# A nanobody against a BolA family transcriptional regulator

The target is a BolA family transcriptional regulator from Pseudomonadota.

Target sequence: MTSTLDLIREKLAVLEPEHISLEDDSAAHAGHAGAREGGHYQLTIVSAAFTGLNRVARHRLVYQTLGELMQTRIHALAIQALSPDEL

Starting nanobody, numbered sequentially rather than by an antibody scheme: QVQLVESGGGLVQPGGSLRLSCAASGFTSNFIIVAWFRQAPGKEREGVSWLLIIRDSTTYVDSVKDRFTISRHNANNTVYLQMNMLKPEDTAIYYCAAWGRVLVGGGADVYLYWGQGTQVTVSS

In silico complex, binder last:
Amino acid sequence: MTSTLDLIREKLAVLEPEHISLEDDSAAHAGHAGAREGGHYQLTIVSAAFTGLNRVARHRLVYQTLGELMQTRIHALAIQALSPDEL
Amino acid sequence: QVQLVESGGGLVQPGGSLRLSCAASGFTSNFIIVAWFRQAPGKEREGVSWLLIIRDSTTYVDSVKDRFTISRHNANNTVYLQMNMLKPEDTAIYYCAAWGRVLVGGGADVYLYWGQGTQVTVSS
């Protein structure tokens, strides 16, 4: 069985991230509205694809790259998206 | 305004080859990723191949790896998908897609542009 974390990493590979950190934060949010509808994840990703994009655009690029996972597996995704020249 | 127009689809026998073209107009120097997607009857649209412009690097789903090649030709703003060793399961409408930068206050926004699609049918 392929984990949601594995699926997220697979989808984001098209951005060729220089660094990626992904954490399952679901335990901290269990028992609230929408329980068991999907997971809560924290993503830090560094990619040249973000160069020149504002924060909203970077989040949109991530969401679009994840595609259907955003509707089926991911309830909430906190994103820190950086370009290499910002490090 | 960015426009993407696909061509090169058609009917081909199993094992055959096709080359799809995606002609781009507008502000194409702002592209971040150019990609090919496909949608088979009764299935959701799925990504097939991606070209990350800044790295000039390519990514493929496993089912087409070593059979399909995405490339671009900068002089005529065209992206290609060379499809070899075609199988019946490759039958789908193929769409060109591009993520492009659009300048706004505080940096650039990103827009996803789609072509109209071109039919590829692999059948005996």

Every structure here is computed, and every binding outcome is a prediction drawn from those structures rather than a measurement.

## CDR1 and CDR2

Our calculations indicate that Ile54Thr strongly disfavors complex formation with the target. In the starting nanobody, which is the working design for now, Ile54 of CDR2 rests against the target's helical Ala48. With threonine there, no reliable binding arrangement emerges. Threonine keeps the branched shape but is smaller and carries a hydroxyl, so the likely problem is poorer nonpolar cover for the alanine's methyl group.

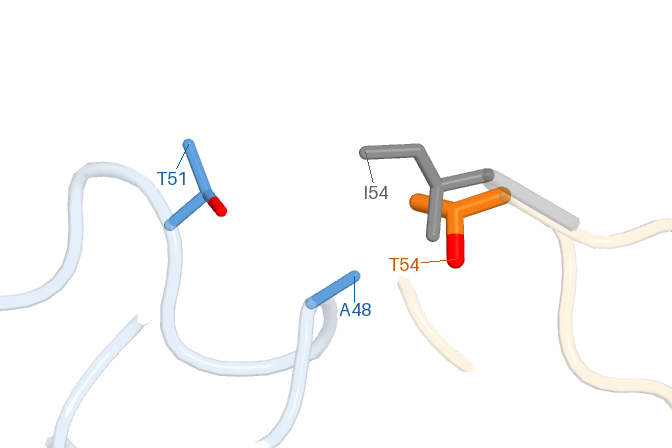
Ile54Thr near target Ala48 and Thr51, with the old side chain in gray, the new one in orange and target residues in blue. Dashes in these pictures mark polar contacts in a single prediction; a bond that most other predictions lack is treated as absent in the text.

Let's talk about Ile32Arg + Arg55Gln. The pair is predicted to hurt binding badly. Binder Ile32, in CDR1, normally lies against target Ala49 and Leu53, while Arg55, in CDR2, forms a salt bridge with Glu18 on a target strand. The variant cannot be placed with confidence. One edit brings charge to a nonpolar patch and the other removes half of an ion pair, so either could be responsible.

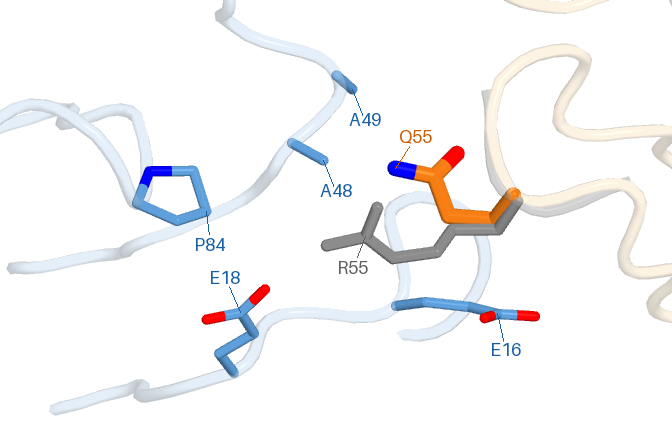
Arg55Gln, with the variant laid onto the earlier design's pose, near target Glu16, Glu18, Ala48 and Ala49.

Following Ile54Pro + Val104Thr, the binder is expected to hold the target far less tightly. It gives up the isoleucine facing target Ala48 and a CDR3 valine that only grazes target Asn54, and its position becomes uncertain. Proline has less reach than isoleucine and constrains the backbone. The result agrees with a need for Ile54, although the second edit may contribute.

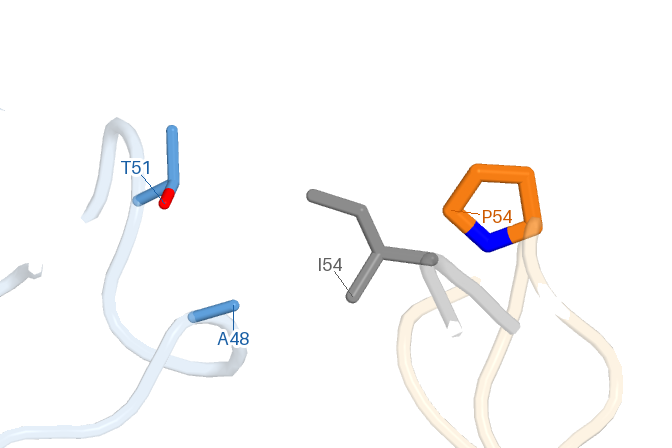
Ile54Pro, with the variant laid onto the earlier design's pose, near target Ala48 and Thr51.

For the Ser29Asp variant, predicted affinity rises, and it becomes the working design. Neither serine nor aspartate at this CDR1 position makes a lasting contact with the target, so contacts do not explain the gain. An effect on loop shape or long-range electrostatics is possible.

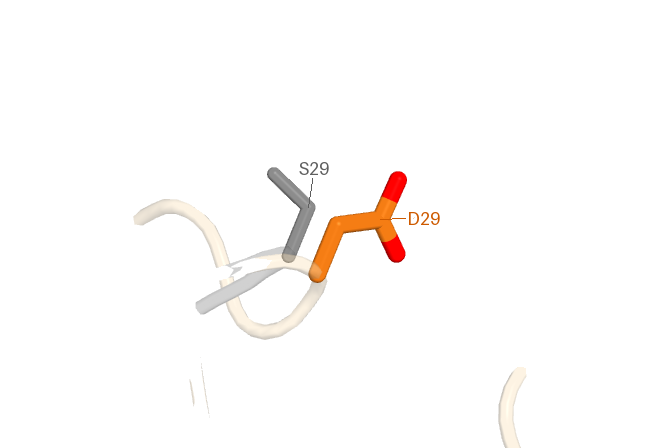
Ser29Asp, with no target residue close enough to be drawn.

Calculations indicate that Leu52Val + Leu112Met heavily disfavors the complex. In the working design, Leu52 of CDR2 sits against target Glu16 and Ala49, and Leu112 of CDR3 against target Gln64. The variant has no dependable pose. Both edits look conservative, but valine is shorter than leucine and methionine is unbranched and more flexible. Shape may therefore matter as well as hydrophobicity at one or both sites.

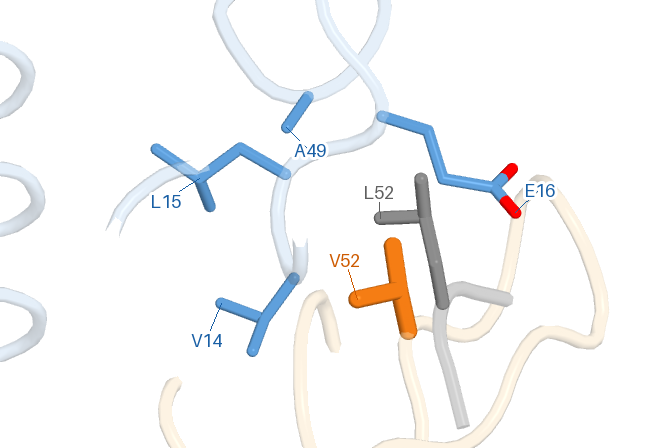
Leu52Val beside target Val14, Leu15, Glu16 and Ala49.

## CDR3 and the surrounding contacts

Consider Thr58Glu + Val110Pro, which is predicted to weaken binding sharply. Binder Thr58, in CDR2, brushes target Glu16, and Val110, in CDR3, nestles against target Leu53, Ala57 and Arg60. After the edits, the model finds no convincing placement. The new glutamate could repel Glu16, while proline changes both the side-chain shape and the backbone freedom of CDR3. This variant cannot separate the two effects.

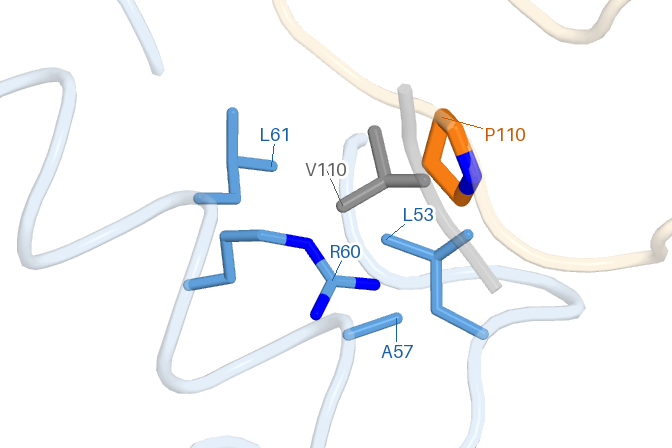
Val110Pro beside target Leu53, Ala57, Arg60 and Leu61.

With Ile33Leu + Gly105Ser, the binder is expected to bind more tightly, and both edits join Ser29Asp in the working design. In CDR1, Ile33 lightly touches target Leu15 and Leu61, whereas Leu33 lightly touches Val14 and Leu15. Position 105, in CDR3, has no steady contact before or after. Leucine may suit the nonpolar surface better, or serine may restrain the loop, but such faint contacts settle nothing and neither edit can claim the credit alone.

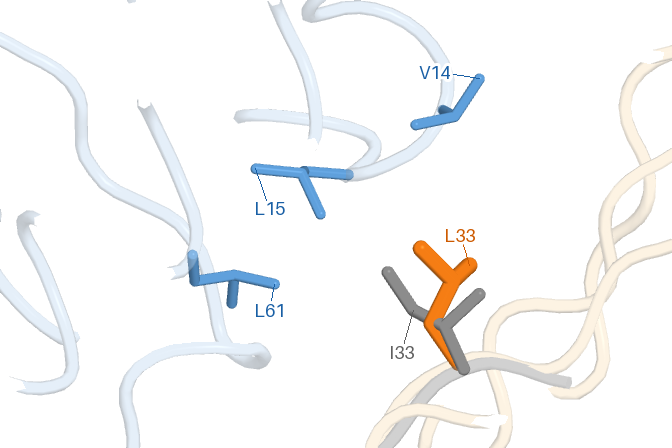
Ile33Leu near target Val14, Leu15 and Leu61.

For Gly107Leu, computed affinity falls steeply. Binder Gly107 skims target Gly52, and the leucine instead skims target Asn54. The more telling change is next door: binder Ala108 loses its main-chain hydrogen bonds to the backbone of target Gly52 and Asn54. Its backbone finds a different hydrogen bond to Asn54, binder Asp109 settles against target Arg60, and binder Val110 gains contact with target Leu53, apparently without compensating. In this design, leucine seems to pull CDR3 out of register with the target loop.

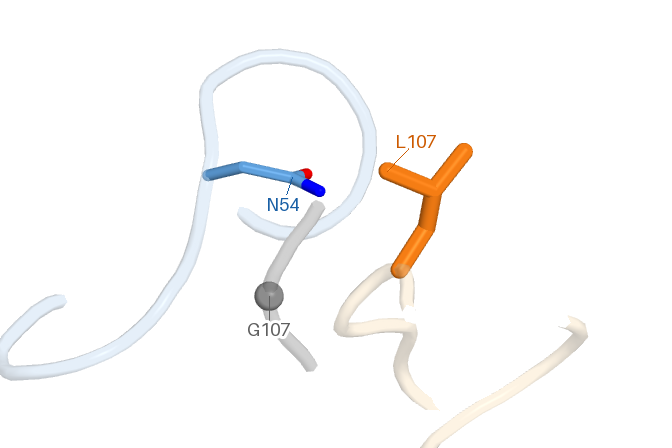
Gly107Leu near target Asn54, with the old binder laid onto the new pose.

Our calculations indicate that Trp99Ile works strongly against complex formation. The CDR3 tryptophan lies on target Leu61 and hydrogen-bonds to target Gln64, both helical residues. Isoleucine keeps the Leu61 contact but cannot make that hydrogen bond, and an added contact between binder Val110 and target Leu53 does not offset the change. The site appears to favor tryptophan's combination of a broad ring and a polar NH.

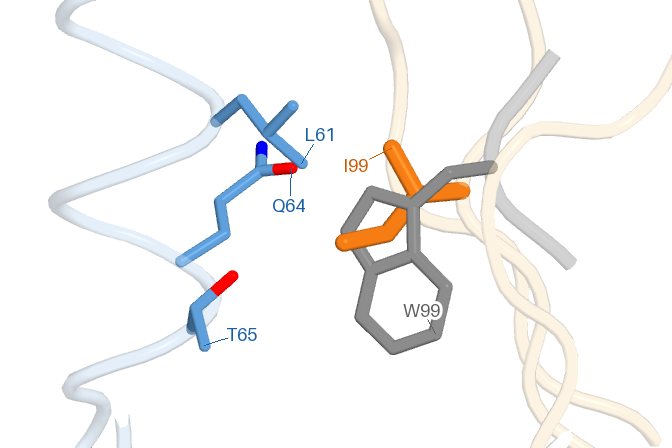
Trp99Ile beside target Leu61, Gln64 and Thr65.

Let's look at Ala108Tyr + Asp109Arg. It is predicted to do major harm to binding. Binder Ala108 pairs its backbone with target Gly52 and Asn54 and touches target Leu53, while binder Asp109 forms a salt bridge with target Arg60. No trustworthy pose remains after the edits. Tyrosine may crowd the close approach of the backbones, and arginine would put a positive charge opposite another.

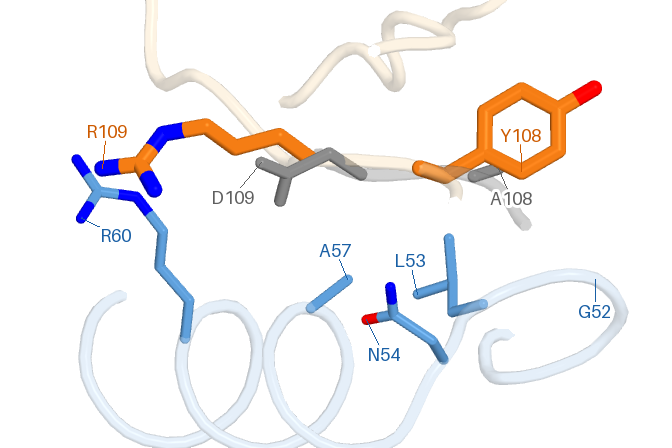
Ala108Tyr + Asp109Arg near target Gly52, Leu53, Asn54, Ala57 and Arg60.

Following Val110Pro + Leu112Trp, the binder is expected to bind much more weakly. It also docks differently. Binder Val110 and Leu112 lie against target Ala57, Arg60 and Gln64, but Pro110 meets target Glu16, and Trp112 rests on target Ala49 and hydrogen-bonds to the backbone of Ala48. Proline, the bulky ring or both probably spoil the original fit against the helix. New contacts mean little if they come at the cost of a better arrangement.

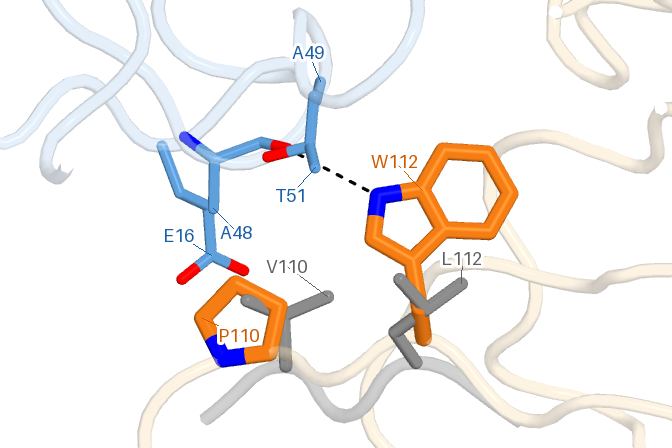
Val110Pro + Leu112Trp near target Glu16, Ala48, Ala49 and Thr51, with the old binder laid onto the new pose.

## The contacts with target Arg60 and Glu18

For the Asp109Asn variant, predicted affinity drops a long way. Asparagine is almost the same size as aspartate and still hydrogen-bonds to target Arg60, but the salt bridge is gone. Binder Val110 picks up contact with target Leu53, to no evident benefit. Because this single edit preserves shape so closely, it is good evidence that the negative charge itself matters.

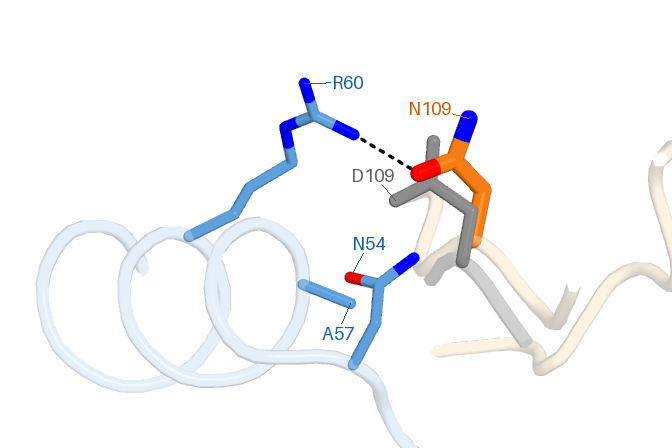
Asp109Asn near target Asn54, Ala57 and Arg60.

Calculations indicate that Trp50Ile + Asp109Gln greatly disfavors association. Binder Trp50, in CDR2, covers target Val14, and Asp109 supplies the charge opposite target Arg60. With both replaced, the binder has no well-defined position. Glutamine is neutral like asparagine, so the missing charge may be explanation enough, and the cost of shrinking Trp50 remains unknown.

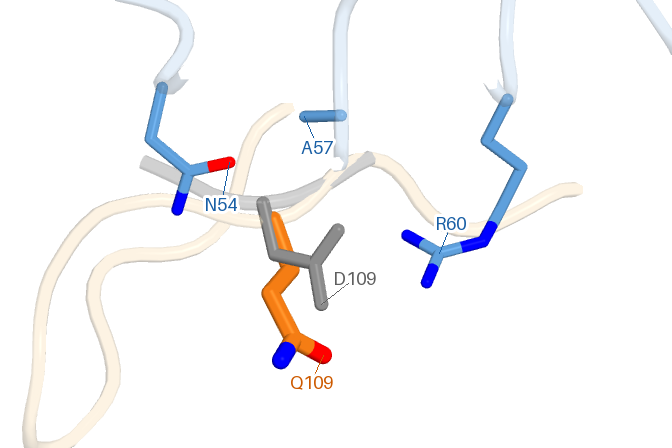
Asp109Gln, with the variant laid onto the earlier design's pose, near target Asn54, Ala57 and Arg60.

Now take Leu33Ile + Arg55Gly, which is predicted to hurt binding severely. Binder position 33 returns to isoleucine, trading light contact with target Val14 for light contact with Leu61 while staying near Leu15. Gly55 makes no lasting contact, so the salt bridge to target Glu18 disappears, and binder Val110 again gains contact with target Leu53. Since earlier working designs accommodate Ile33, the lost arginine is the likelier main cause, though the reversion may add to it.

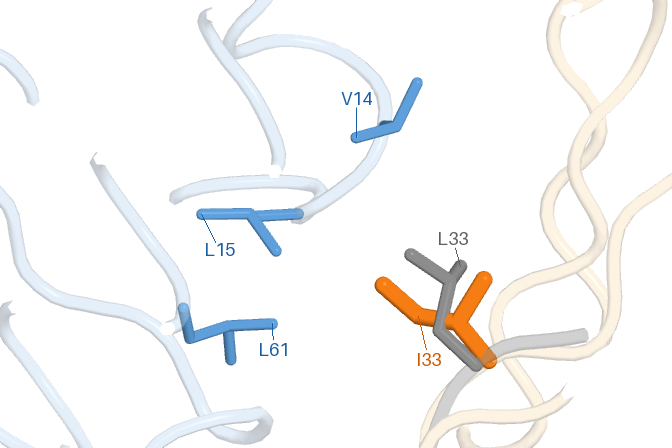
Leu33Ile near target Val14, Leu15 and Leu61.

## The middle of CDR3

After Gly100Glu + Leu103Pro, the binder is expected to grip the target more tightly, and both edits enter the working design. Neither position is in steady contact with the target, before or after. Replacing glycine and introducing proline can each narrow a loop's range of shapes, which might hold CDR3 ready to bind. That is only an inference, and the two contributions are not separated.

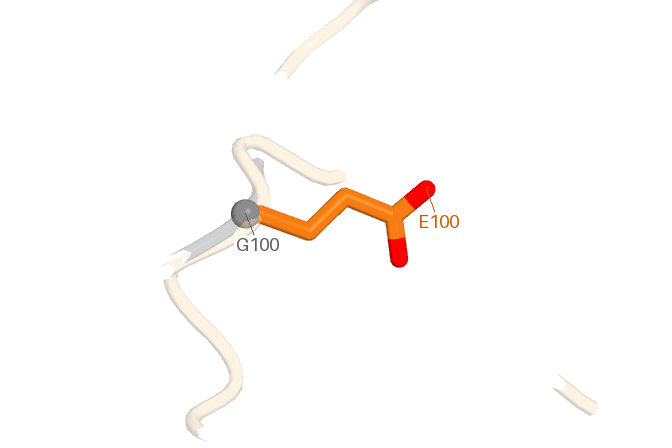
Gly100Glu, with no target residue close enough to be drawn.

For Gly107Leu, now made in this updated design, predicted affinity stays about level, and the working design keeps its glycine. Where Gly107 grazes target Gly52, the leucine packs against target Asn54. Binder Ala108 loses contact with target Leu53 but this time keeps its backbone pairing, which may be why the earlier penalty is absent. The same edit can behave differently once its loop has changed.

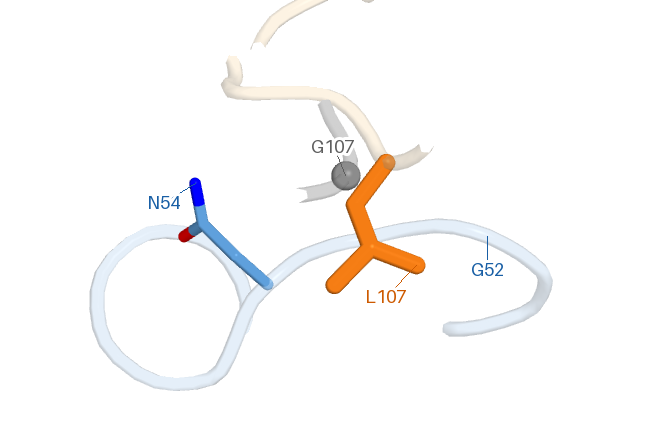
Gly107Leu near target Gly52 and Asn54.

## What the target asks of a binder

The best design overall carries Ser29Asp + Ile33Leu + Gly100Glu + Leu103Pro + Gly105Ser. It has a confidently modelled interface and is predicted to bind far better than the starting nanobody.

Final sequence: QVQLVESGGGLVQPGGSLRLSCAASGFTDNFILVAWFRQAPGKEREGVSWLLIIRDSTTYVDSVKDRFTISRHNANNTVYLQMNMLKPEDTAIYYCAAWERVPVSGGADVYLYWGQGTQVTVSS

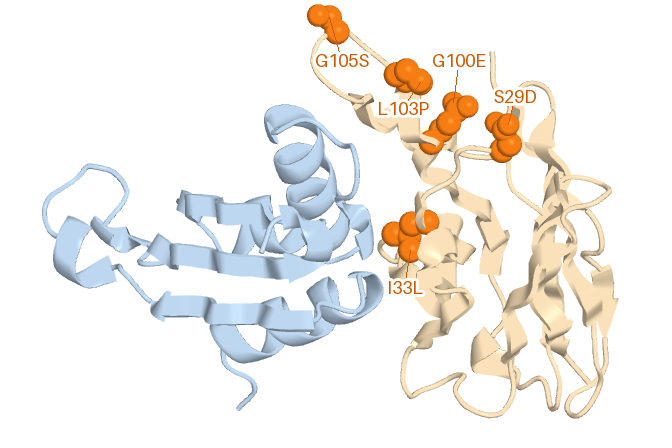
The whole final complex, with the target in pale blue, the binder in pale orange and side chains that differ from the start as orange spheres.

The predictions favor keeping the original contacts and refining the loops around them, since none of the retained edits makes a firm contact of its own. Single edits give the clearest requirements: a negative charge at binder 109 for target Arg60, a large ring with a hydrogen-bond donor at binder 99 for target Leu61 and Gln64, and a nonpolar side chain like isoleucine at binder 54 for target Ala48.

Paired edits suggest, less firmly, keeping the binder's positive Arg55 opposite target Glu18 and its small Ala108 where the backbone pairs with target Gly52 and Asn54. They also favor the existing nonpolar shapes: binder Ile32 on target Ala49 and Leu53, Trp50 on Val14, Leu52 on Leu15 and Glu16, Val110 on Ala57 and Arg60, and Leu112 on Gln64. Binder Ser57, Thr59 and Arg101 also make contacts but are untested, as is the like-charge approach of framework Glu44 to target Glu68.

The predictions argue against neutralizing either salt bridge, making the nonpolar contacts smaller or more polar, and disturbing CDR3 where it meets the target's loop and helix. Proline accompanies a predicted gain at binder 103, away from the target, but only losses at the contact positions 54 and 110. Leucine at binder 107 is at best neutral, so glycine remains the safer choice.